# Mutating a nanobody against a PqqD family protein

The target, a PqqD family protein from an Oscillospiraceae bacterium: MPPWWPFRECKRRIDMIRSDEFIKRKIGTQFVIVAVGTASKKFSGMISVNSTGSFIWDQLEKNITMDELVAALTDYYDIDAETARRDAEGFVDTLKGVGAIAE

The starting nanobody, numbered sequentially along its chain: QVQLVESGGGSVQAGGSLRLSCAASGYTSSRDPYAWFRQAPGKGDERVAVILSTFGLTNYADSVKGRFTISQDNAKNTVYLQMNSLKPEDTALYYCASRTYYYGGGAEANWGQGTQVTVSS

Every structure and every effect on binding described here was computed, not measured.

## T58I/Y103S

T58I/Y103S was predicted to strengthen binding and became the baseline. In the binder's CDR2, position 58 kept its backbone hydrogen bond with target S48, a bond that needs no particular side chain. In CDR3, serine lay against target E82 as tyrosine had, while binder N59 shifted from target F43 to I47. These small changes did not clearly explain the gain.

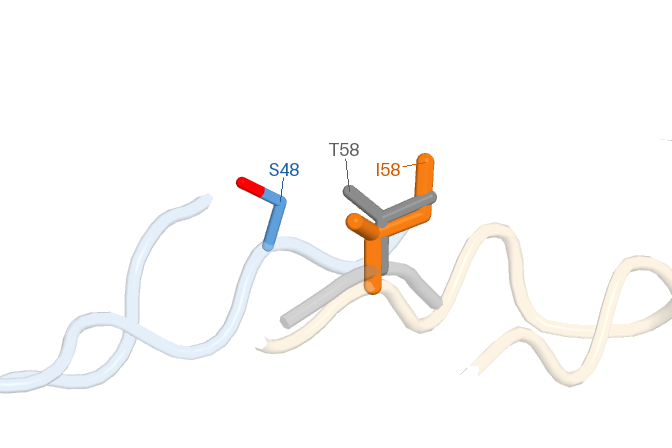
T58I beside target S48, with the old side chain in gray, the new one in orange and the target in blue. Dashes in these pictures mark polar contacts in a single prediction; the description keeps to bonds found in a majority of the models.

## P33L/Y101S

P33L/Y101S was expected to be a much weaker binder than the baseline. The mutant could not be placed reliably on the target. Binder Y101 had stretched along target helix residues R86, E89, G90 and D93, hydrogen bonding to R86 and D93, while P33 in CDR1 only grazed target W5 and T94. Serine was probably too short to cover that helix, though replacing the proline may also have reshaped CDR1.

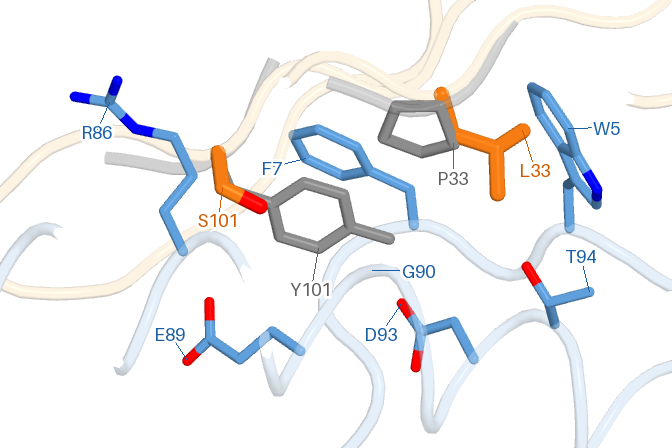
Y101S and P33L with target W5, R86, E89, G90, D93 and T94.

## G56P/A109G

G56P/A109G underperformed badly in silico, leaving no trustworthy binding arrangement. Binder G56 had brushed target S48, V49 and N50, and A109 in CDR3 had no lasting contact. With so little direct contact at stake, backbone shape was a plausible cause: proline could have distorted CDR2 where it paired with the target's strand, and glycine could have loosened CDR3.

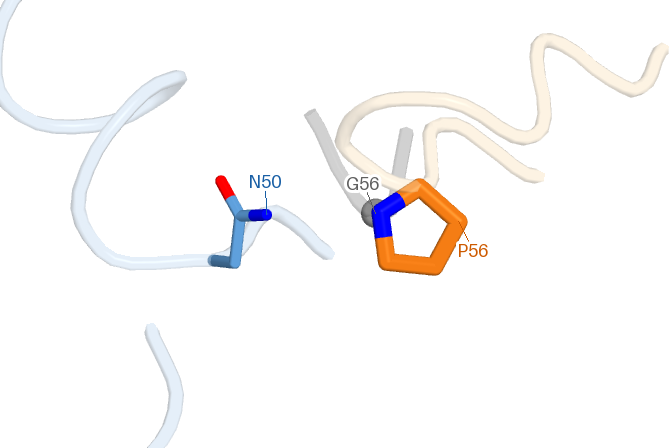
G56P next to target N50.

## A35P/F55H

By the model, A35P/F55H was far less likely to bind, and its position on the target was uncertain. Binder F55 had nestled among target T52, G53, I56, D87 and F91, with a backbone bond to N50. The more polar histidine probably suited this partly hydrophobic pocket poorly. Proline at binder position 35, where alanine had met target W5, may also have disturbed the nanobody's fold.

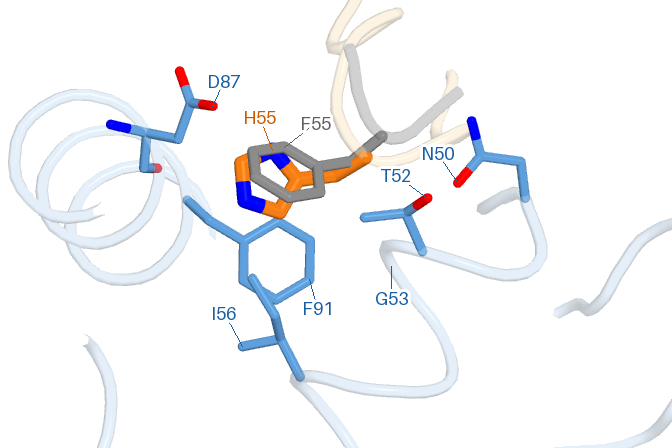
F55H laid onto the earlier design's pose, among target N50, T52, G53, I56, D87 and F91.

## R31H/F55Y

R31H/F55Y was predicted to weaken binding greatly. Binder Y55 kept the pocket contacts of phenylalanine and added a hydrogen bond to target D87. In CDR1, H31 replaced arginine's salt bridge to D87 with a hydrogen bond and lost target T83, while binder A35 parted from target W5. The new bonds may not have repaid the lost charge pair or the cost of burying a hydroxyl.

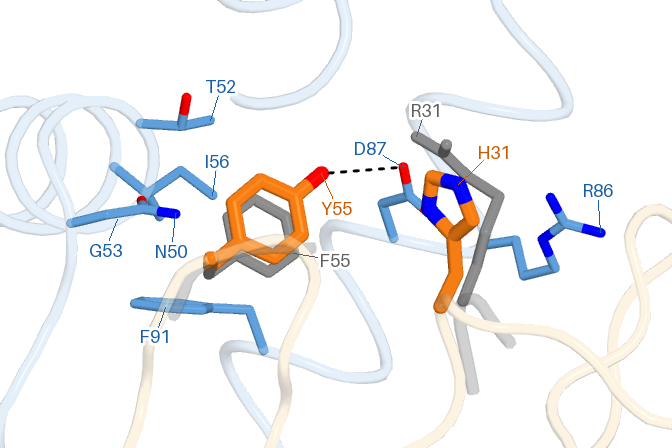
F55Y and R31H with target T52, G53, I56, R86, D87 and F91.

## R99K/S103H

R99K/S103H underperformed the baseline in silico. In the binder's CDR3, lysine preserved the salt bridge to target D93 but touched W4 instead of W5 and F7. H103 stayed against target E82, and binder Y101 lost its packing against target R86. Arginine's flat end group can lie against aromatic rings, so keeping only its charge may have been insufficient.

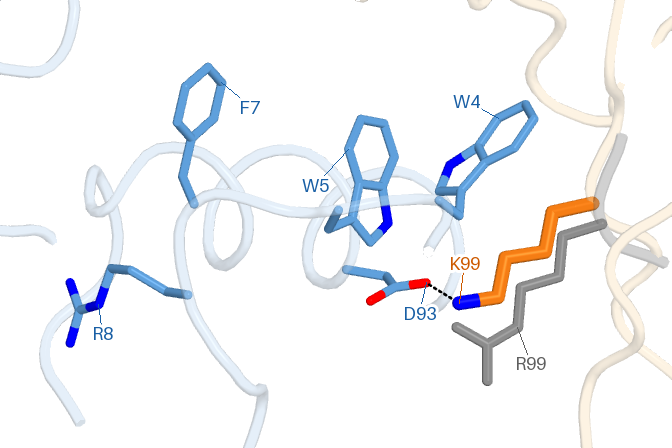
R99K near target W4, W5, F7, R8 and D93.

## S29D/T54S

S29D/T54S was expected to be a weaker binder. Binder D29 formed a salt bridge with target R86, which serine had hardly reached, but binder R31 now also sat close to that positive residue. S54 retained the backbone hydrogen bond to target N50, and binder N59 lost target I47. Repulsion between the arginines may have offset the new salt bridge.

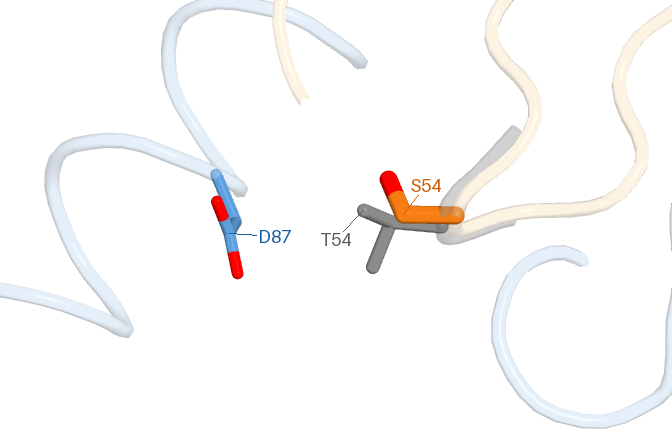
T54S with target D87.

## P33L/Y101N

P33L/Y101N was much less likely to bind, by the model, and yielded no dependable complex. Asparagine can form hydrogen bonds, but it lacks the broad ring that binder Y101 had laid across target R86, E89, G90 and D93. Since this mutant shared P33L with the earlier Y101S mutant, the CDR1 mutation could equally have caused both drops.

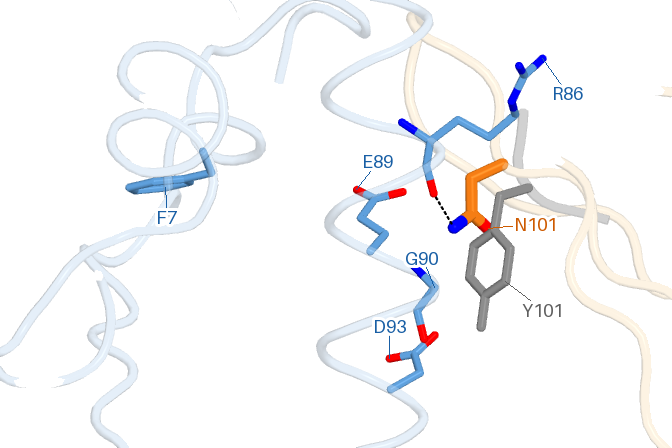
Y101N with target F7, R86, E89, G90 and D93.

## T100R/A109E

T100R/A109E was predicted to weaken binding. Neither CDR3 position had held a consistent contact; R100 still had none, and E109 only skimmed target W4. Around them, binder P33 and A97 picked up target W4, binder A35 and R99 lost target W5, and binder N59 lost target I47. The damage may have been indirect, through rearranged packing around the target's N-terminal tryptophans.

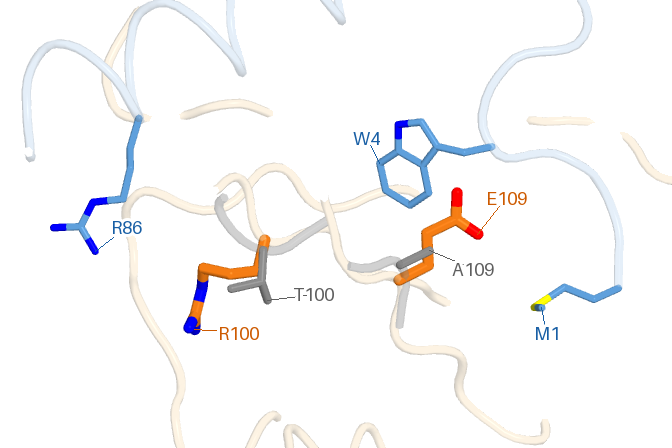
A109E and T100R with target M1, W4 and R86.

## T54V/A107S

T54V/A107S outperformed the baseline in silico, and both mutations were carried forward. Valine, similar to threonine in shape but less polar, kept the backbone hydrogen bond to target N50. Binder position 107, previously out of contact, now lightly touched target E9. In the binder's framework, R47 gained target V98 and W111 gained target M1. That extra packing may have helped, although binder R99 lost its salt bridge to target D93 and neither mutation could be credited alone.

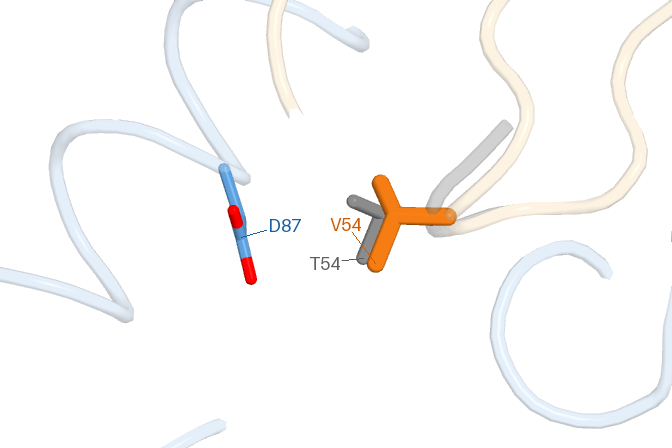
T54V with target D87.

## L52G/Y102F

L52G/Y102F was expected to be a far weaker binder than the new baseline, and no convincing pose emerged. Binder L52 had rested on target F91, whereas Y102 had only a glancing contact with target R86. Glycine probably left a gap at the hydrophobic center and made CDR2 more flexible, though the loss of the tyrosine hydroxyl may have contributed.

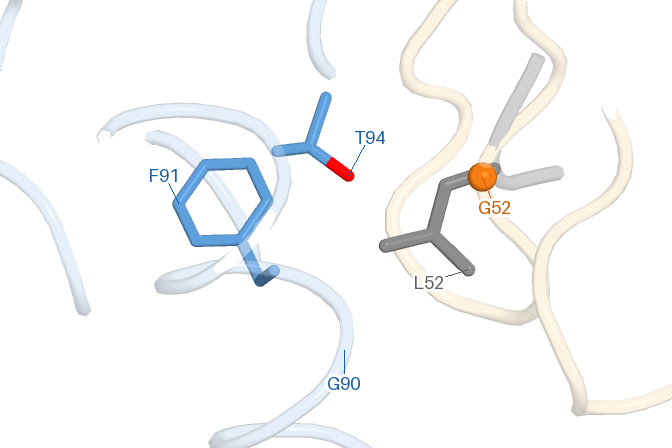
L52G facing target G90, F91 and T94.

## L52V/Y101I

L52V/Y101I was less likely to bind, according to the model. The shorter binder V52 touched target T94 instead of F91. I101 still covered target R86, E89 and G90, but lost D93 and the hydrogen bonds that tyrosine had made. Binder R99 regained its salt bridge to D93 without rescuing the mutant. Hydrophobic character alone apparently could not replace the reach and bonding of the original pair.

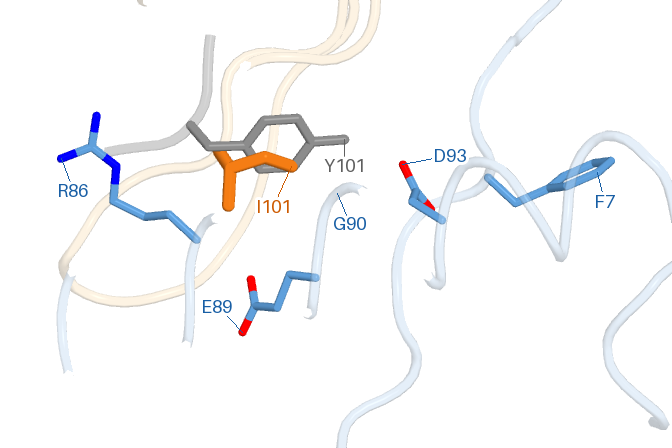
Y101I with target F7, R86, E89, G90 and D93.

## R31N/L57H

R31N/L57H was predicted to weaken binding sharply, and the mutant's contacts could not be assigned with confidence. Asparagine removed the charge with which binder R31 had paired with target D87. Histidine put a polar ring where binder L57 had pressed against target I47, V49, F91 and T94, a largely hydrophobic patch. Either mutation could have been costly.

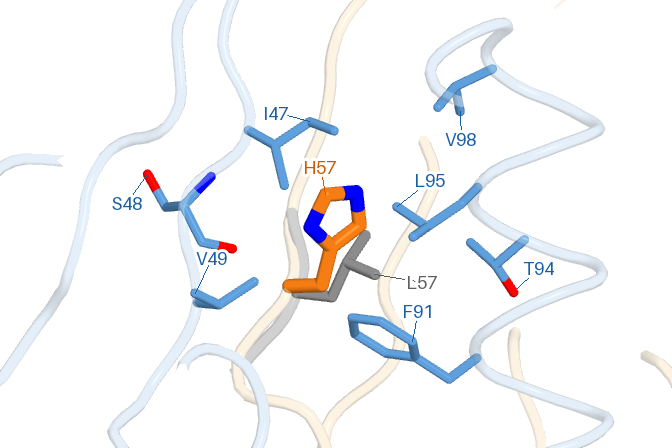
L57H overlaid on the earlier design's pose, with target I47, V49, F91, T94, L95 and V98.

## G56L/N59V

G56L/N59V was expected to be a stronger binder and took over as the baseline. Binder L56 settled against target N50, which glycine had only brushed. Position 59 gave up target V98 and a hydrogen bond to the M46 backbone, and valine instead met F43 and I47. Binder V50 also gained target T94, while V54 lost its bond to target N50. Better nonpolar packing along the target's strand plausibly outweighed the lost hydrogen bonds. Position 56 evidently did not require glycine.

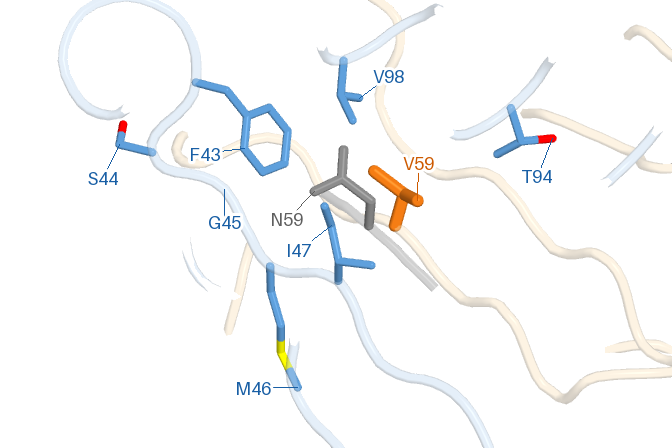
N59V among target F43, M46, I47, T94 and V98.

## R31F/S107L

R31F/S107L underperformed that baseline by a wide margin in silico. Binder R31 had touched target T83 and formed a salt bridge with D87, whereas phenylalanine scarcely reached D87. L107 gained a contact with target F7 where serine had none. Histidine, asparagine and phenylalanine at position 31 had now all accompanied large drops, suggesting that the salt bridge mattered, although each came with a second mutation.

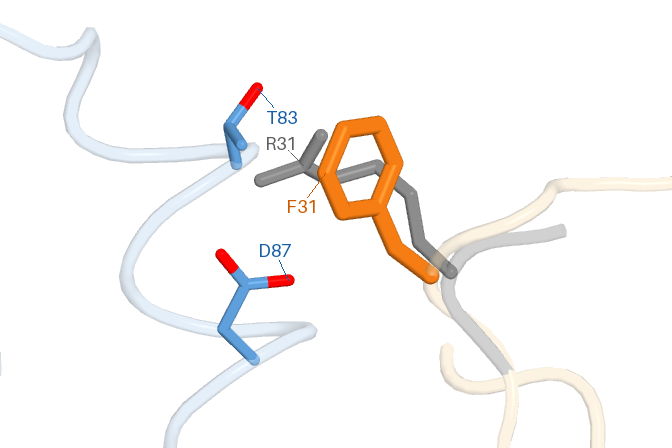
R31F beside target T83 and D87.

## Y101H/S107E

Y101H/S107E was predicted to weaken binding. Binder H101 hydrogen bonded to target E89 and, through its backbone, to R86, but it covered less of the helix and lost tyrosine's bond to D93. E107 gained a salt bridge to target K11 while bringing a negative charge near D93. Reduced coverage and repulsion may have outweighed the new attractions, which included a restored salt bridge from binder R99 to D93.

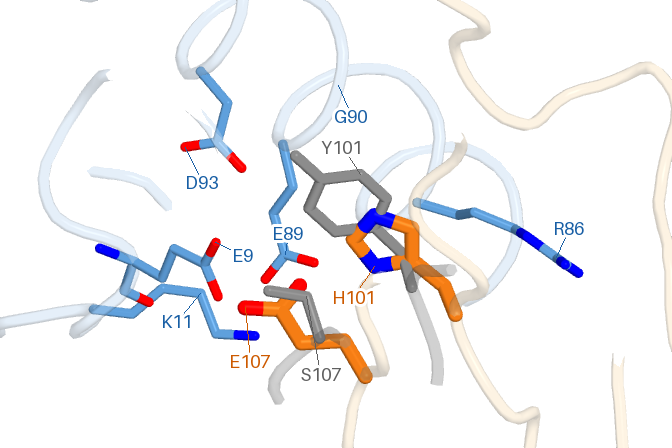
Y101H and S107E with target E9, K11, R86, E89, G90 and D93.

## A35T/L56V

A35T/L56V performed about as well as the baseline in silico and was not adopted. Binder position 35 had no stable target contact as either alanine or threonine, and V56 leaned on target N50 as leucine had. Binder R47 lost its packing against target G97. Position 56 seemed to tolerate a smaller aliphatic side chain.

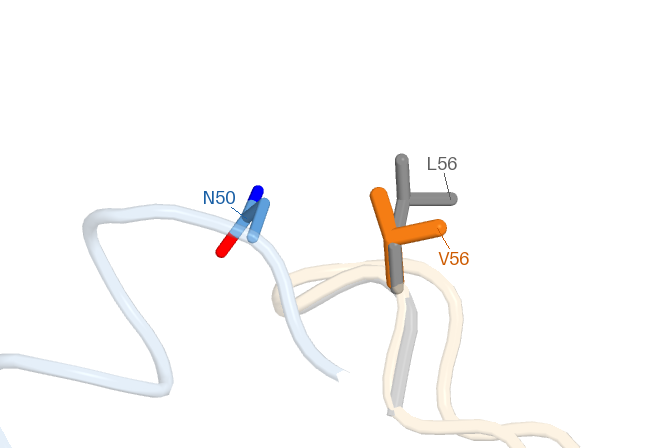
L56V next to target N50.

## V50N/L57I

By the model, V50N/L57I was less likely to bind. Asparagine at binder position 50 largely withdrew from target T94. I57 kept target V49 and F91 but exchanged T94 for I47, and binder L52 lost F91. Looser hydrophobic packing on the target helix was a reasonable explanation, whether it came from the polar amide or from isoleucine's different branching.

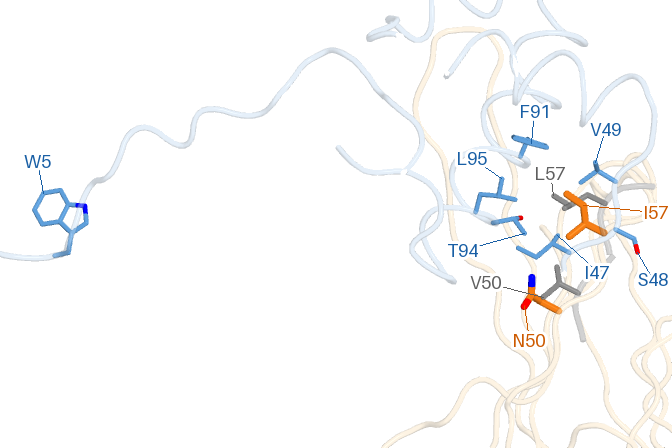
L57I and V50N with target W5, I47, V49, F91, T94 and L95.

## S98I/S103D

S98I/S103D left predicted binding essentially unchanged, so the baseline stood. Binder position 98 made no persistent contact before or after. D103 added a salt bridge to target R86 but remained against the negatively charged target E82, so attraction and repulsion may have roughly cancelled.

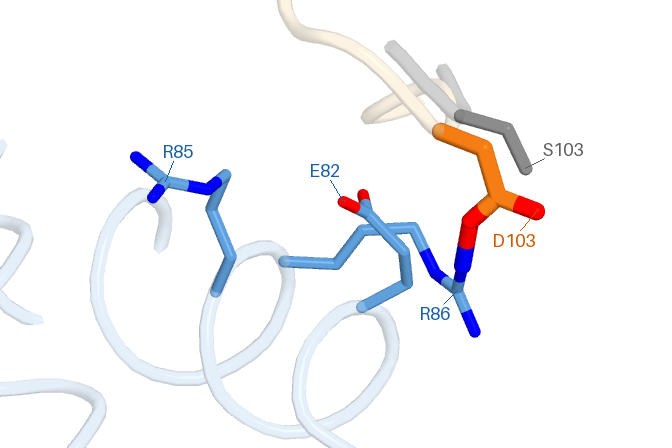
S103D with target E82, R85 and R86.

## The final design: T54V/G56L/T58I/N59V/Y103S/A107S

The best design combined T58I/Y103S, T54V/A107S and G56L/N59V. It was predicted to bind far more strongly than the starting nanobody, and its interface was modelled with confidence.

Its sequence: QVQLVESGGGSVQAGGSLRLSCAASGYTSSRDPYAWFRQAPGKGDERVAVILSVFLLIVYADSVKGRFTISQDNAKNTVYLQMNSLKPEDTALYYCASRTYYSGGGSEANWGQGTQVTVSS

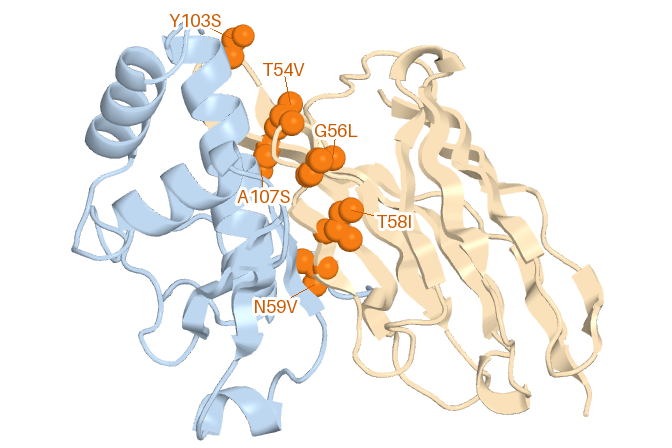
The whole final complex, with the target in pale blue, the binder in pale orange and the side chains that differ from the start as orange spheres.

## What this target wants from a binder

The predictions favored a hydrophobic CDR2 running along the target's strand, with backbone hydrogen bonds from binder F55, I58 and framework Y60 to target N50, S48 and M46. They favored phenylalanine at 55 for the pocket by target I56 and F91, leucines at 52 and 57 against F91, and valines at 50 and 59 for target T94 and the F43 and I47 patch. Leucine or valine served at 56.

Around that core, they favored arginine at binder position 31 to pair with target D87, and tyrosine at 101 to span the helix from R86 to D93. Framework aromatics F37 and W111 covered target W4.

Because mutations came in pairs, these individual preferences remained inferences. The predictions argued against polar or shortened side chains in the hydrophobic core, new prolines at 35 or 56, and leucine in place of P33. They also gave no reward to mutants whose new salt bridges brought like charges together.